# Side-chain swaps in an antibody Fv against MntR

The binder, an antibody Fv, covers a mostly helical surface of the bacterial transcriptional regulator MntR, where acidic and basic side chains lie among hydrophobic ones. All structures and effects reported here come from computational prediction rather than measurement.

Target sequence: MFESGEMYLETILILKKRNSLVRSIDIATELNFSKPSVSRAVGILKDDGYITVDASGAIELTDTGKEVAKYVYEKHKTLTQFFIEIAKVSPETAEEDACRIEHVISDETFQSLKRILEEKKI

Starting design: VH: QVQLQESGPGLVKPSETLSVTCTVSGGSSSFIYKSWGWIRQPPGKGLEWIGSIDGTGSTSYNPSLKSRVTISVDTSKNQFSLKLSSVTAADTAVYYCARVIVLNHDIDGGPDPGWFYHWGQGTLVTVSS VL: DIQMTQSPSTLSASVGDSVTITCRASQSVGDDLAWYQQKPGKAPKLLIYKASLLNSGVPSRFSGSGSGTEFTLTISSLQPDDFATYYCQQYYSQPVTFGQGTKLEIK

Here is the predicted structure of the unmutated complex.
Amino acid sequence: MFESGEMYLETILILKKRNSLVRSIDIATELNFSKPSVSRAVGILKDDGYITVDASGAIELTDTGKEVAKYVYEKHKTLTQFFIEIAKVSPETAEEDACRIEHVISDETFQSLKRILEEKKI
Amino acid sequence: QVQLQESGPGLVKPSETLSVTCTVSGGSSSFIYKSWGWIRQPPGKGLEWIGSIDGTGSTSYNPSLKSRVTISVDTSKNQFSLKLSSVTAADTAVYYCARVIVLNHDIDGGPDPGWFYHWGQGTLVTVSS
Amino acid sequence: DIQMTQSPSTLSASVGDSVTITCRASQSVGDDLAWYQQKPGKAPKLLIYKASLLNSGVPSRFSGSGSGTEFTLTISSLQPDDFATYYCQQYYSQPVTFGQGTKLEIK
């Protein structure tokens, strides 16, 4: 489990689809992280323009934050699928490896893996 | 290793609501990428998918049961639940929960189908006066 | 809905035999097919997904093949533990559906 900014944005995206109201406590509960760690990460993401936080503590993704979160989510599912279908890796290992790799893989490599998957689906 | 356990009343009266809860333990506790499903099996008969729920809270239900089914998740308790309203004797079955593996999921798309990777042991629910 | 039809409904065989169970879909499901084993009083256990990929811990005497509308599960060199009911399942489209089952009996 990673404390990278991408992981926070992806989690916020998923929580927002689940509930209209998302606060730092909801993130902490979902990720099983400490409240101080989550508060620090939320502050950084706000200052960097990926999220907004209103006076009640309600969190929203900016357009930029949403684009990042959606791309990380796409990388997670695509890498998981590649590892299962092509590399023939168990679902548990595939998902765990995808979680680690999705934050560090170059865009060129990811787009090439995605293309390989699309070609094999015939 | 992930484990699933069903719990709930074994006897439900006709016209009432059947309720079963699945508790997930072991493995990763995060639900954000995972999907969960309910399957039932009447005694001596085959398997019927009831419905599924994904990490976004989106549900899909078997059209044959859709008007009577609610599936929900409580990630703080690592649980997801089934409610089936207005039950009759035809709803007597073993109720299984399972982890669903879904490929090709678009976060903006609807609920997607998958296979049942890990199963709970099942709980028999009898509908009888 | 996509109907899944298994044949035969019941199959009798001896330890050491090889058997084949067939699953037919009412329309193409690509390779979005899984196989399950179920013993009396127990939950189903995943054997195969993506038509041919063996789930972890499943003995290599189990194999699956097929695509589109016709799929087979083959069990070579049957063991006493293999006598059970087998189900196929498509996950190409909602609602996901199961075959009616094939009971594999000893003798």

Binder residues carry the prefix H: (heavy chain) or L: (light chain) and are numbered sequentially along each chain; residues without a prefix belong to MntR. Each trial is compared with the working design, the best one so far.

## Trial 1: H:Gly110 to Pro, L:Ser52 to Asp

Computed binding goes up, and both swaps enter the working design. Neither position, in CDR-H3 and CDR-L2 respectively, holds a lasting contact with MntR before or after. Proline may stiffen its loop, but the contacts do not explain the gain.

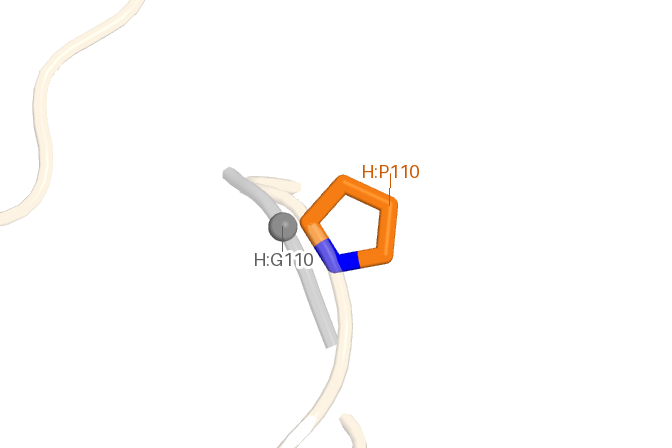
H:Gly110 to Pro, with the old side chain gray and the new one orange; target residues, blue in other close-ups, are too distant to appear. Each close-up shows one of several predicted models, with close polar atoms joined by dashes; some don't hold up in repeat predictions, and the text doesn't count them.

## Trial 2: H:Phe31 to Trp, H:Asn104 to Lys, H:Ile107 to Leu

Predicted binding is stronger, so all three are kept. In CDR-H1, H:Trp31 makes a backbone hydrogen bond to Glu30, which phenylalanine only grazed. In CDR-H3, H:Leu107 stays against Lys17 and Tyr73 while trading Leu13 for Ile14, and H:Lys104 has no lasting contact. Hydrophobic packing around Ile14 may help, though no swap is tested alone.

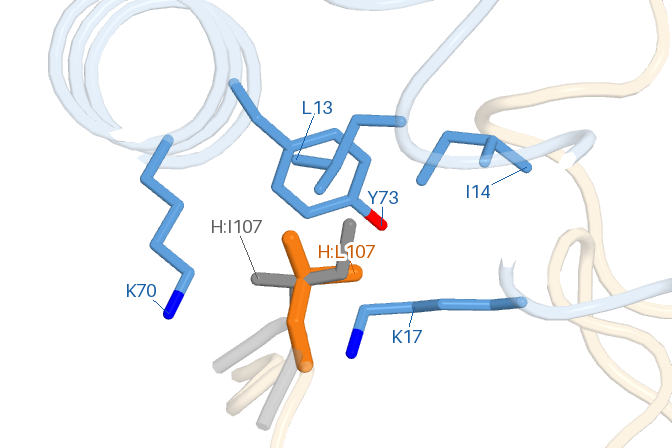
H:Ile107 to Leu beside Leu13, Ile14, Lys17 and Tyr73.

## Trial 3: H:Ser30 to Gly, H:Tyr33 to Ser, H:His105 to Leu

Computed binding goes down sharply. In CDR-H1, H:Tyr33 lies against Glu10, Tyr73 and His76 and hydrogen-bonds to Glu10 and Glu102; serine retains only His76. H:Gly30 loses a hydrogen bond to Glu30, while H:Leu105 in CDR-H3 preserves packing with Tyr73 and Lys77. The CDR-H1 losses are the likelier cause.

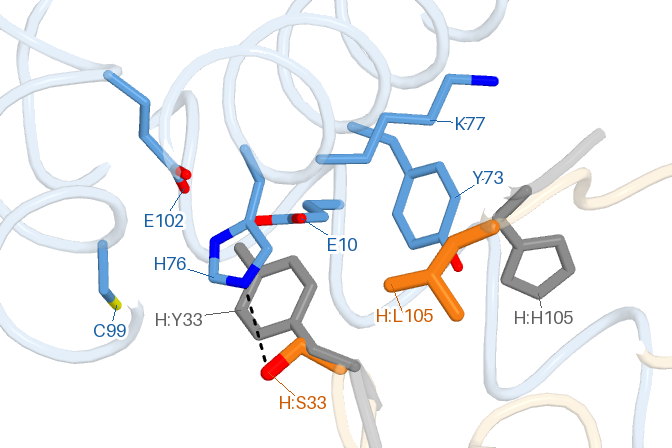
H:Tyr33 to Ser and H:His105 to Leu near Glu10, Tyr73, His76 and Lys77.

## Trial 4: H:Tyr33 to Ile, H:Thr56 to Ser, H:His105 to Lys

Predicted binding is much weaker. H:Ile33 contacts only His76, suggesting that hydrophobicity cannot replace tyrosine's reach and hydroxyl. In CDR-H2, H:Ser56 lacks threonine's methyl group and loses Ile14. H:Lys105 stays against Tyr73 and forms a backbone hydrogen bond with Lys77.

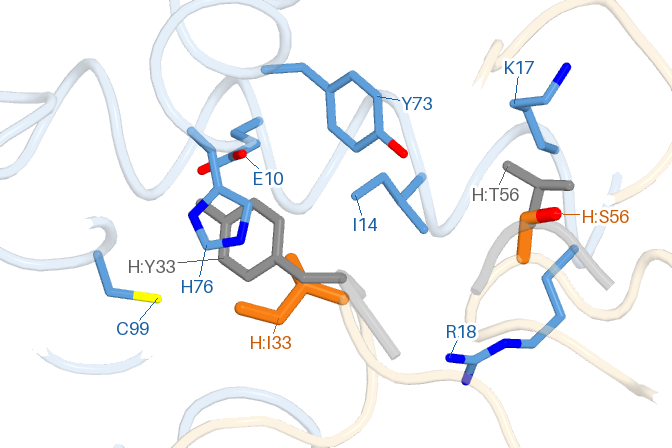
H:Tyr33 to Ile and H:Thr56 to Ser near Glu10, Ile14, Lys17 and His76.

## Trial 5: H:Ser29 to Ile, H:Leu107 to Phe

This pair gives weaker predicted binding. Position H:29 in CDR-H1 engages nothing steadily either way. H:Phe107 reaches Leu13 and Lys70 but gives up Ile14, and CDR-H1 loses contacts with Glu10 and Glu30. The larger ring may shift how the binder sits.

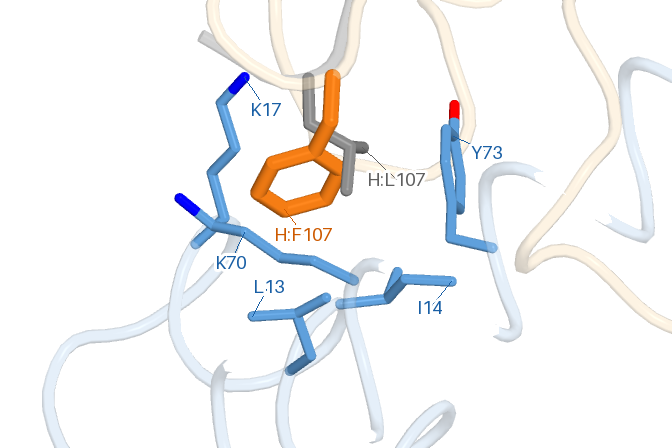
H:Leu107 to Phe among Leu13, Ile14, Lys17, Lys70 and Tyr73.

## Trial 6: H:Val102 to Arg, H:Leu103 to His, H:Tyr117 to Arg

With these CDR-H3 swaps, computed binding goes down steeply. H:Arg102 hydrogen-bonds to Tyr73 but brings positive charge close to Lys77. H:His103 trades leucine's packing against Gln81 and Glu85 for a backbone hydrogen bond to Gln81. Repulsion and lost packing plausibly outweigh the new salt bridge from H:Arg117 to Glu92.

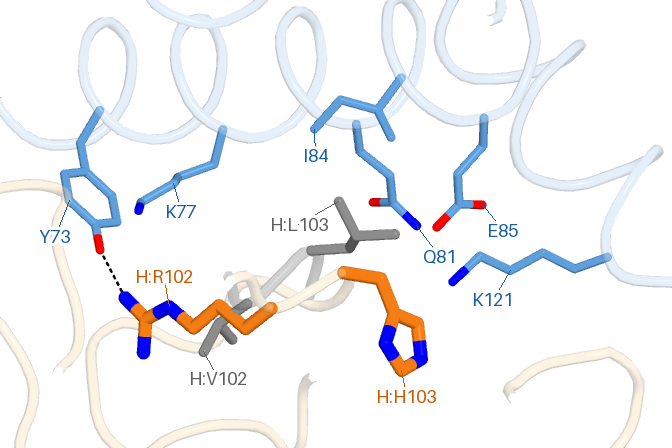
H:Leu103 to His and H:Val102 to Arg near Tyr73, Lys77, Gln81 and Glu85.

## Trial 7: H:Ser30 to Leu, H:Tyr33 to Asn, H:Gly55 to Ser

The result is far weaker predicted binding. H:Asn33 still hydrogen-bonds to Glu10 and meets Tyr73 and His76, but no longer reaches Glu102. H:Leu30 gives up the bond to Glu30 and gains nothing. In CDR-H2, H:Ser55 keeps the backbone bond to Arg18, so suspicion falls mainly on CDR-H1.

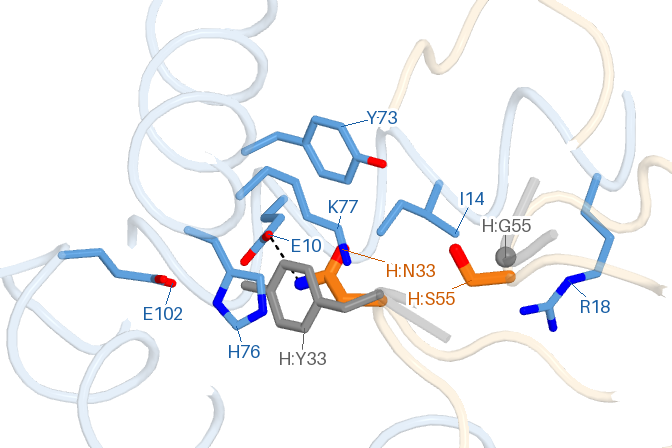
H:Tyr33 to Asn and H:Gly55 to Ser near Glu10, Arg18, Tyr73 and Glu102.

## Trial 8: H:Gly55 to Ile, H:Ile101 to Pro, H:Val102 to Ile

Computed binding goes down by a wide margin. H:Ile55 adds packing with Tyr73 and H:Pro101 stays against Pro91, while H:Ile102 loses the backbone bond to Lys77. Bonds from H:Ser30 to Glu30 and framework H:Thr75 to Arg18 also disappear. Proline may reshape CDR-H3, but the contacts single out no cause.

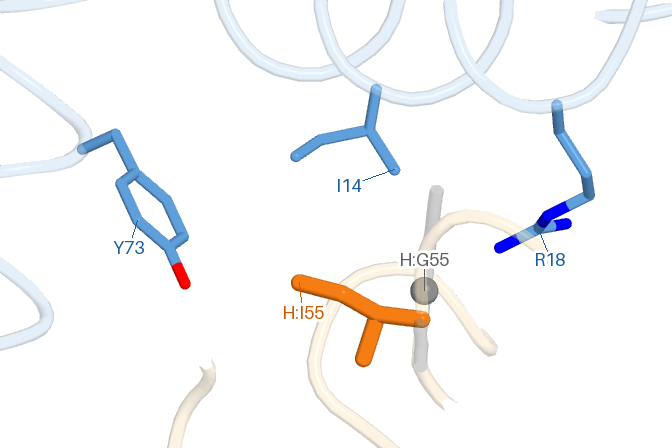
H:Gly55 to Ile beside Ile14, Arg18 and Tyr73.

## Trial 9: H:Ile32 to Ser, H:Tyr33 to Ser

Predicted binding becomes much weaker. H:Ile32 rests against Glu10, Thr11, Ile14 and Glu30, whereas serine packs only with Ile14 and makes a backbone bond to Glu30. H:Ser33 finds a hydrogen bond to Glu95 but loses Glu10, Tyr73 and Glu102. Small polar groups apparently leave this surface underfilled.

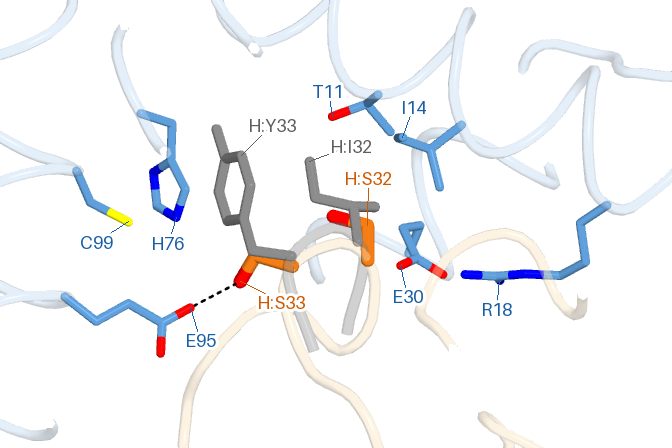
H:Ile32 to Ser and H:Tyr33 to Ser near Thr11, Ile14, Glu30, His76 and Glu95.

## Trial 10: H:Tyr33 to Glu, H:His105 to Val, L:Lys50 to Glu

Here computed binding goes down. H:Glu33 still lies against Glu10 and His76 but puts negative charge beside Glu10 and Glu102. In CDR-L2, L:Glu50 turns a salt bridge with Glu85 into another like-charge pairing, and H:Val105 trades Tyr73 for Glu74. Repulsion could account for the decline, though the contacts do not explain why it is milder than in the earlier H:Tyr33 trials.

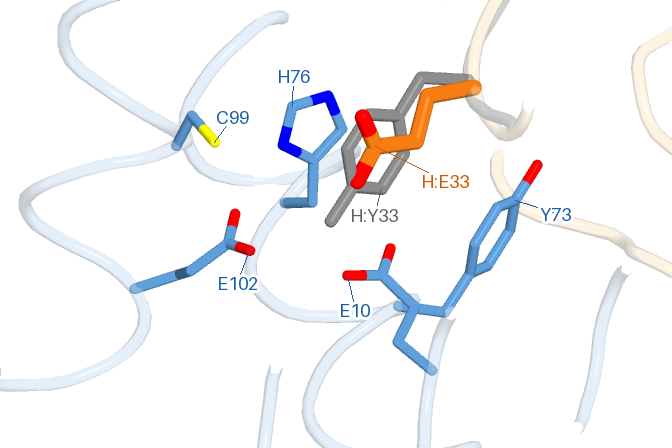
H:Tyr33 to Glu near Glu10, His76 and Glu102.

## Trial 11: H:Ser29 to Phe, H:Asp108 to Met, L:Tyr49 to Phe

These swaps make predicted binding far weaker. Neutral H:Met108 cannot form aspartate's salt bridge from CDR-H3 to Lys17. In the framework, L:Phe49 keeps Ile84 but loses Pro91. H:Phe29 only brushes Glu30, and its neighbors lose bonds to that residue. Any of these losses may contribute.

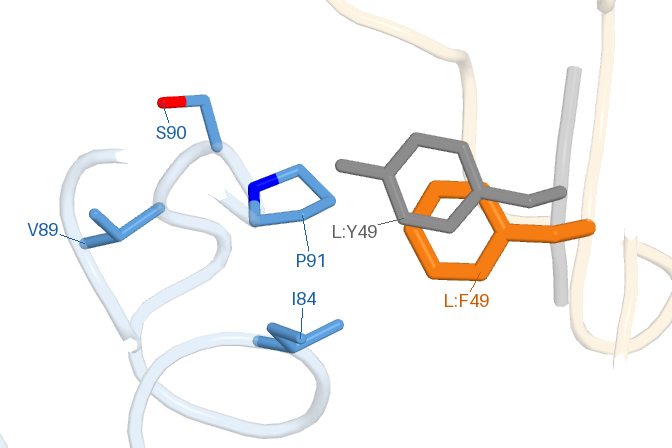
L:Tyr49 to Phe beside Ile84, Val89, Ser90 and Pro91.

## Trial 12: H:Tyr33 to Asp, H:Thr56 to Asn

Computed binding goes down markedly. Short, acidic H:Asp33 hydrogen-bonds to His76 but loses Glu10, Tyr73 and Glu102. H:Asn56 keeps Lys17 while losing Ile14 and the backbone bond to Arg18. Both loops appear to fit less closely.

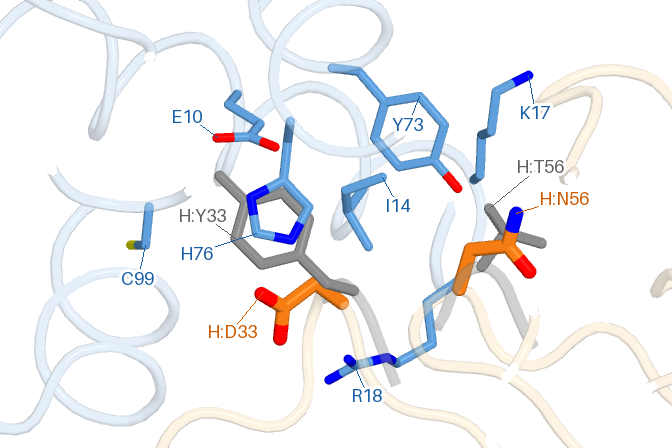
H:Tyr33 to Asp and H:Thr56 to Asn near Glu10, Ile14, Lys17, Arg18 and His76.

## Trial 13: H:Ser30 to Tyr, H:Gly55 to Gln, H:Arg99 to Tyr

Predicted binding is stronger, and all three join the working design. H:Tyr30 trades the hydrogen bond to Glu30 for packing against Met7, Leu31 and Cys99, a nonpolar patch suited to a ring. H:Gln55 keeps the backbone bond to Arg18, lies against Ile14 and Tyr73, and hydrogen-bonds to Tyr73. In CDR-H3, H:Tyr99 forfeits a salt bridge to Glu95. The added packing probably outweighs that loss, but the credit cannot be divided.

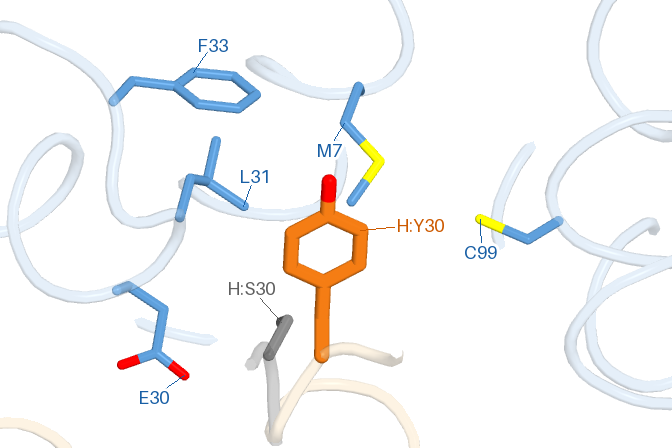
H:Ser30 to Tyr near Met7, Glu30, Leu31 and Cys99.

## Trial 14: H:Tyr30 to Gly, H:Ile32 to Ser, H:Tyr33 to Ser

Computed binding goes down heavily. H:Gly30 vacates the nonpolar patch, H:Ser32 loses Thr11 and Ile14, and H:Ser33 gives up tyrosine's packing, which now includes Met7, Glu95 and Cys99. The serines' hydrogen bonds to Glu30 and Glu95 seem a poor substitute for that bulk.

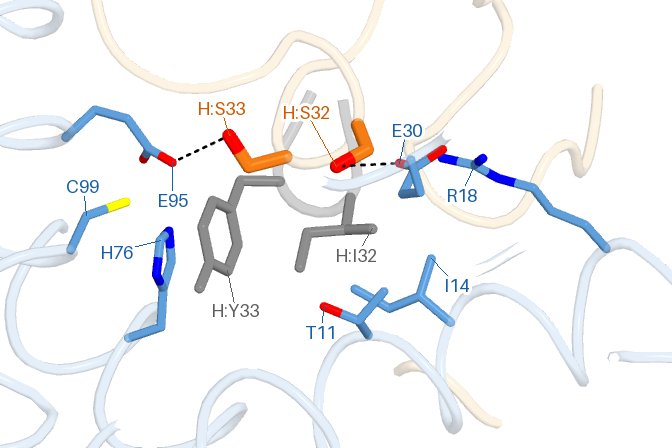
H:Ile32 to Ser and H:Tyr33 to Ser near Thr11, Ile14, Glu30, Glu95 and Cys99.

## Trial 15: H:Ser28 to His, H:Tyr33 to Ser, L:Tyr49 to Arg

Much weaker predicted binding follows. H:Ser33 again bonds only to Glu95, and H:His28 in CDR-H1 loses a hydrogen bond to Glu96. L:Arg49 loses Pro91 but gains a salt bridge to Glu85 and a bond to the Ile84 backbone, which apparently cannot offset the losses.

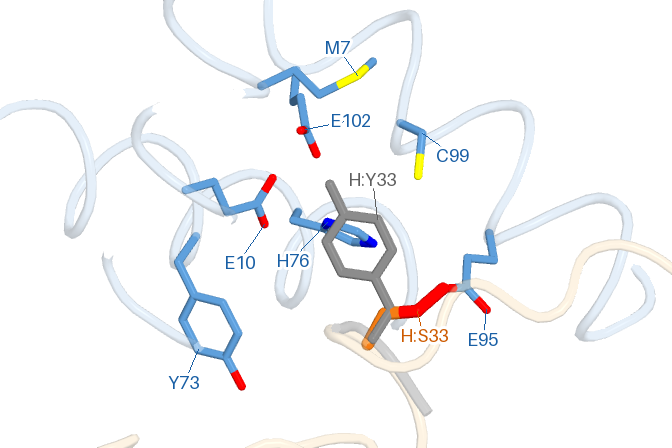
H:Tyr33 to Ser near Met7, Glu10, His76, Glu95 and Glu102.

## Trial 16: H:Tyr33 to Ser, H:His105 to Phe

Predicted binding is again far weaker. H:Phe105 keeps Lys77 and adds Tyr73, whereas H:Ser33 loses all of tyrosine's packing and its bonds to Glu10 and Glu102. This points to H:Tyr33 as the main loss, without isolating it.

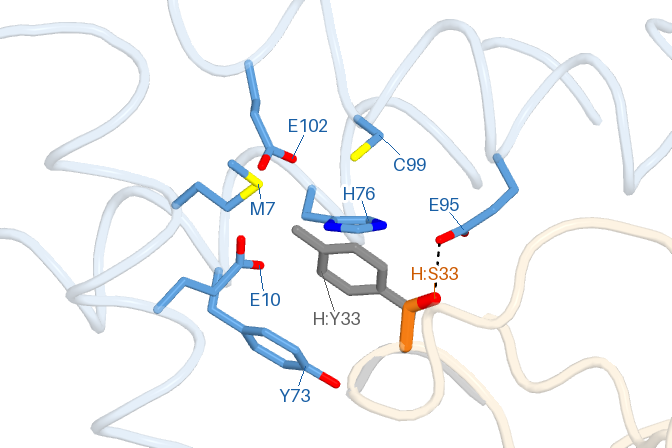
H:Tyr33 to Ser near Glu10, Tyr73, Cys99 and Glu102.

## Trial 17: H:Trp31 to Glu, H:Gly57 to Glu, H:Val102 to Asp

Computed binding goes down substantially. H:Asp102 forms a salt bridge with Lys77 and H:Glu57 in CDR-H2 rests against Arg18, both seemingly good charge matches. H:Glu31 loses tryptophan's glancing contacts with Arg18 and Glu30, and H:Ile32 loses Thr11 and its backbone bond to Tyr73. CDR-H1 may be disturbed, but the contacts explain the drop only in part.

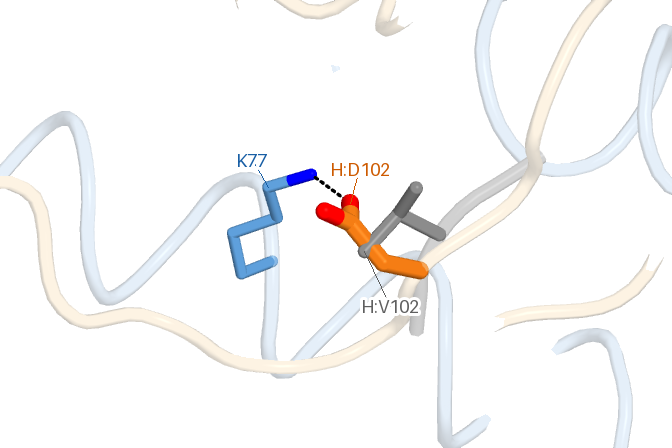
H:Val102 to Asp beside Lys77.

## The final design

The best design is that of trial 13, which also carries the swaps of trials 1 and 2. Its predicted binding is far stronger than the starting design's, and its interface is modelled with confidence.

Final design: VH: QVQLQESGPGLVKPSETLSVTCTVSGGSSYWIYKSWGWIRQPPGKGLEWIGSIDQTGSTSYNPSLKSRVTISVDTSKNQFSLKLSSVTAADTAVYYCAYVIVLKHDLDGPPDPGWFYHWGQGTLVTVSS VL: DIQMTQSPSTLSASVGDSVTITCRASQSVGDDLAWYQQKPGKAPKLLIYKADLLNSGVPSRFSGSGSGTEFTLTISSLQPDDFATYYCQQYYSQPVTFGQGTKLEIK

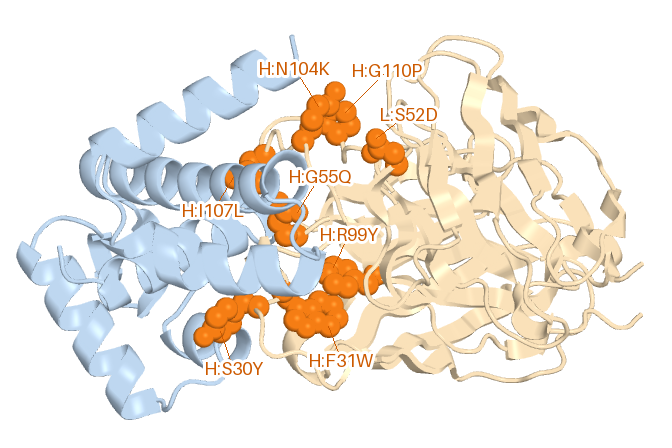
The final complex, with MntR pale blue, the binder pale orange and side chains that differ from the start as orange spheres.

## What the predictions favor on MntR

The predictions favor large side chains in CDR-H1. H:33 suits tyrosine, whose ring fits among Met7, Tyr73, His76 and Cys99 while it hydrogen-bonds to Glu10 and Glu102. Every trial replacing it weakens predicted binding, although each includes other swaps. Beside it, the favored residues are an aromatic at H:30 for Met7, Leu31 and Cys99, and isoleucine at H:32 for Thr11 and Ile14.

Around Ile14, Lys17 and Tyr73, the best design places a long polar side chain at H:55, threonine at H:56, leucine at H:107 and an acid at H:108. H:Leu103 covers Gln81, Ile84 and Glu85, while H:Ile101, H:Tyr117 and L:Tyr49 surround Pro91.

The predictions argue against shrinking the CDR-H1 side chains, placing acids beside Glu10, Glu102 or Glu85, and placing a base beside Lys77. New salt bridges do not rescue the designs that lose packing elsewhere.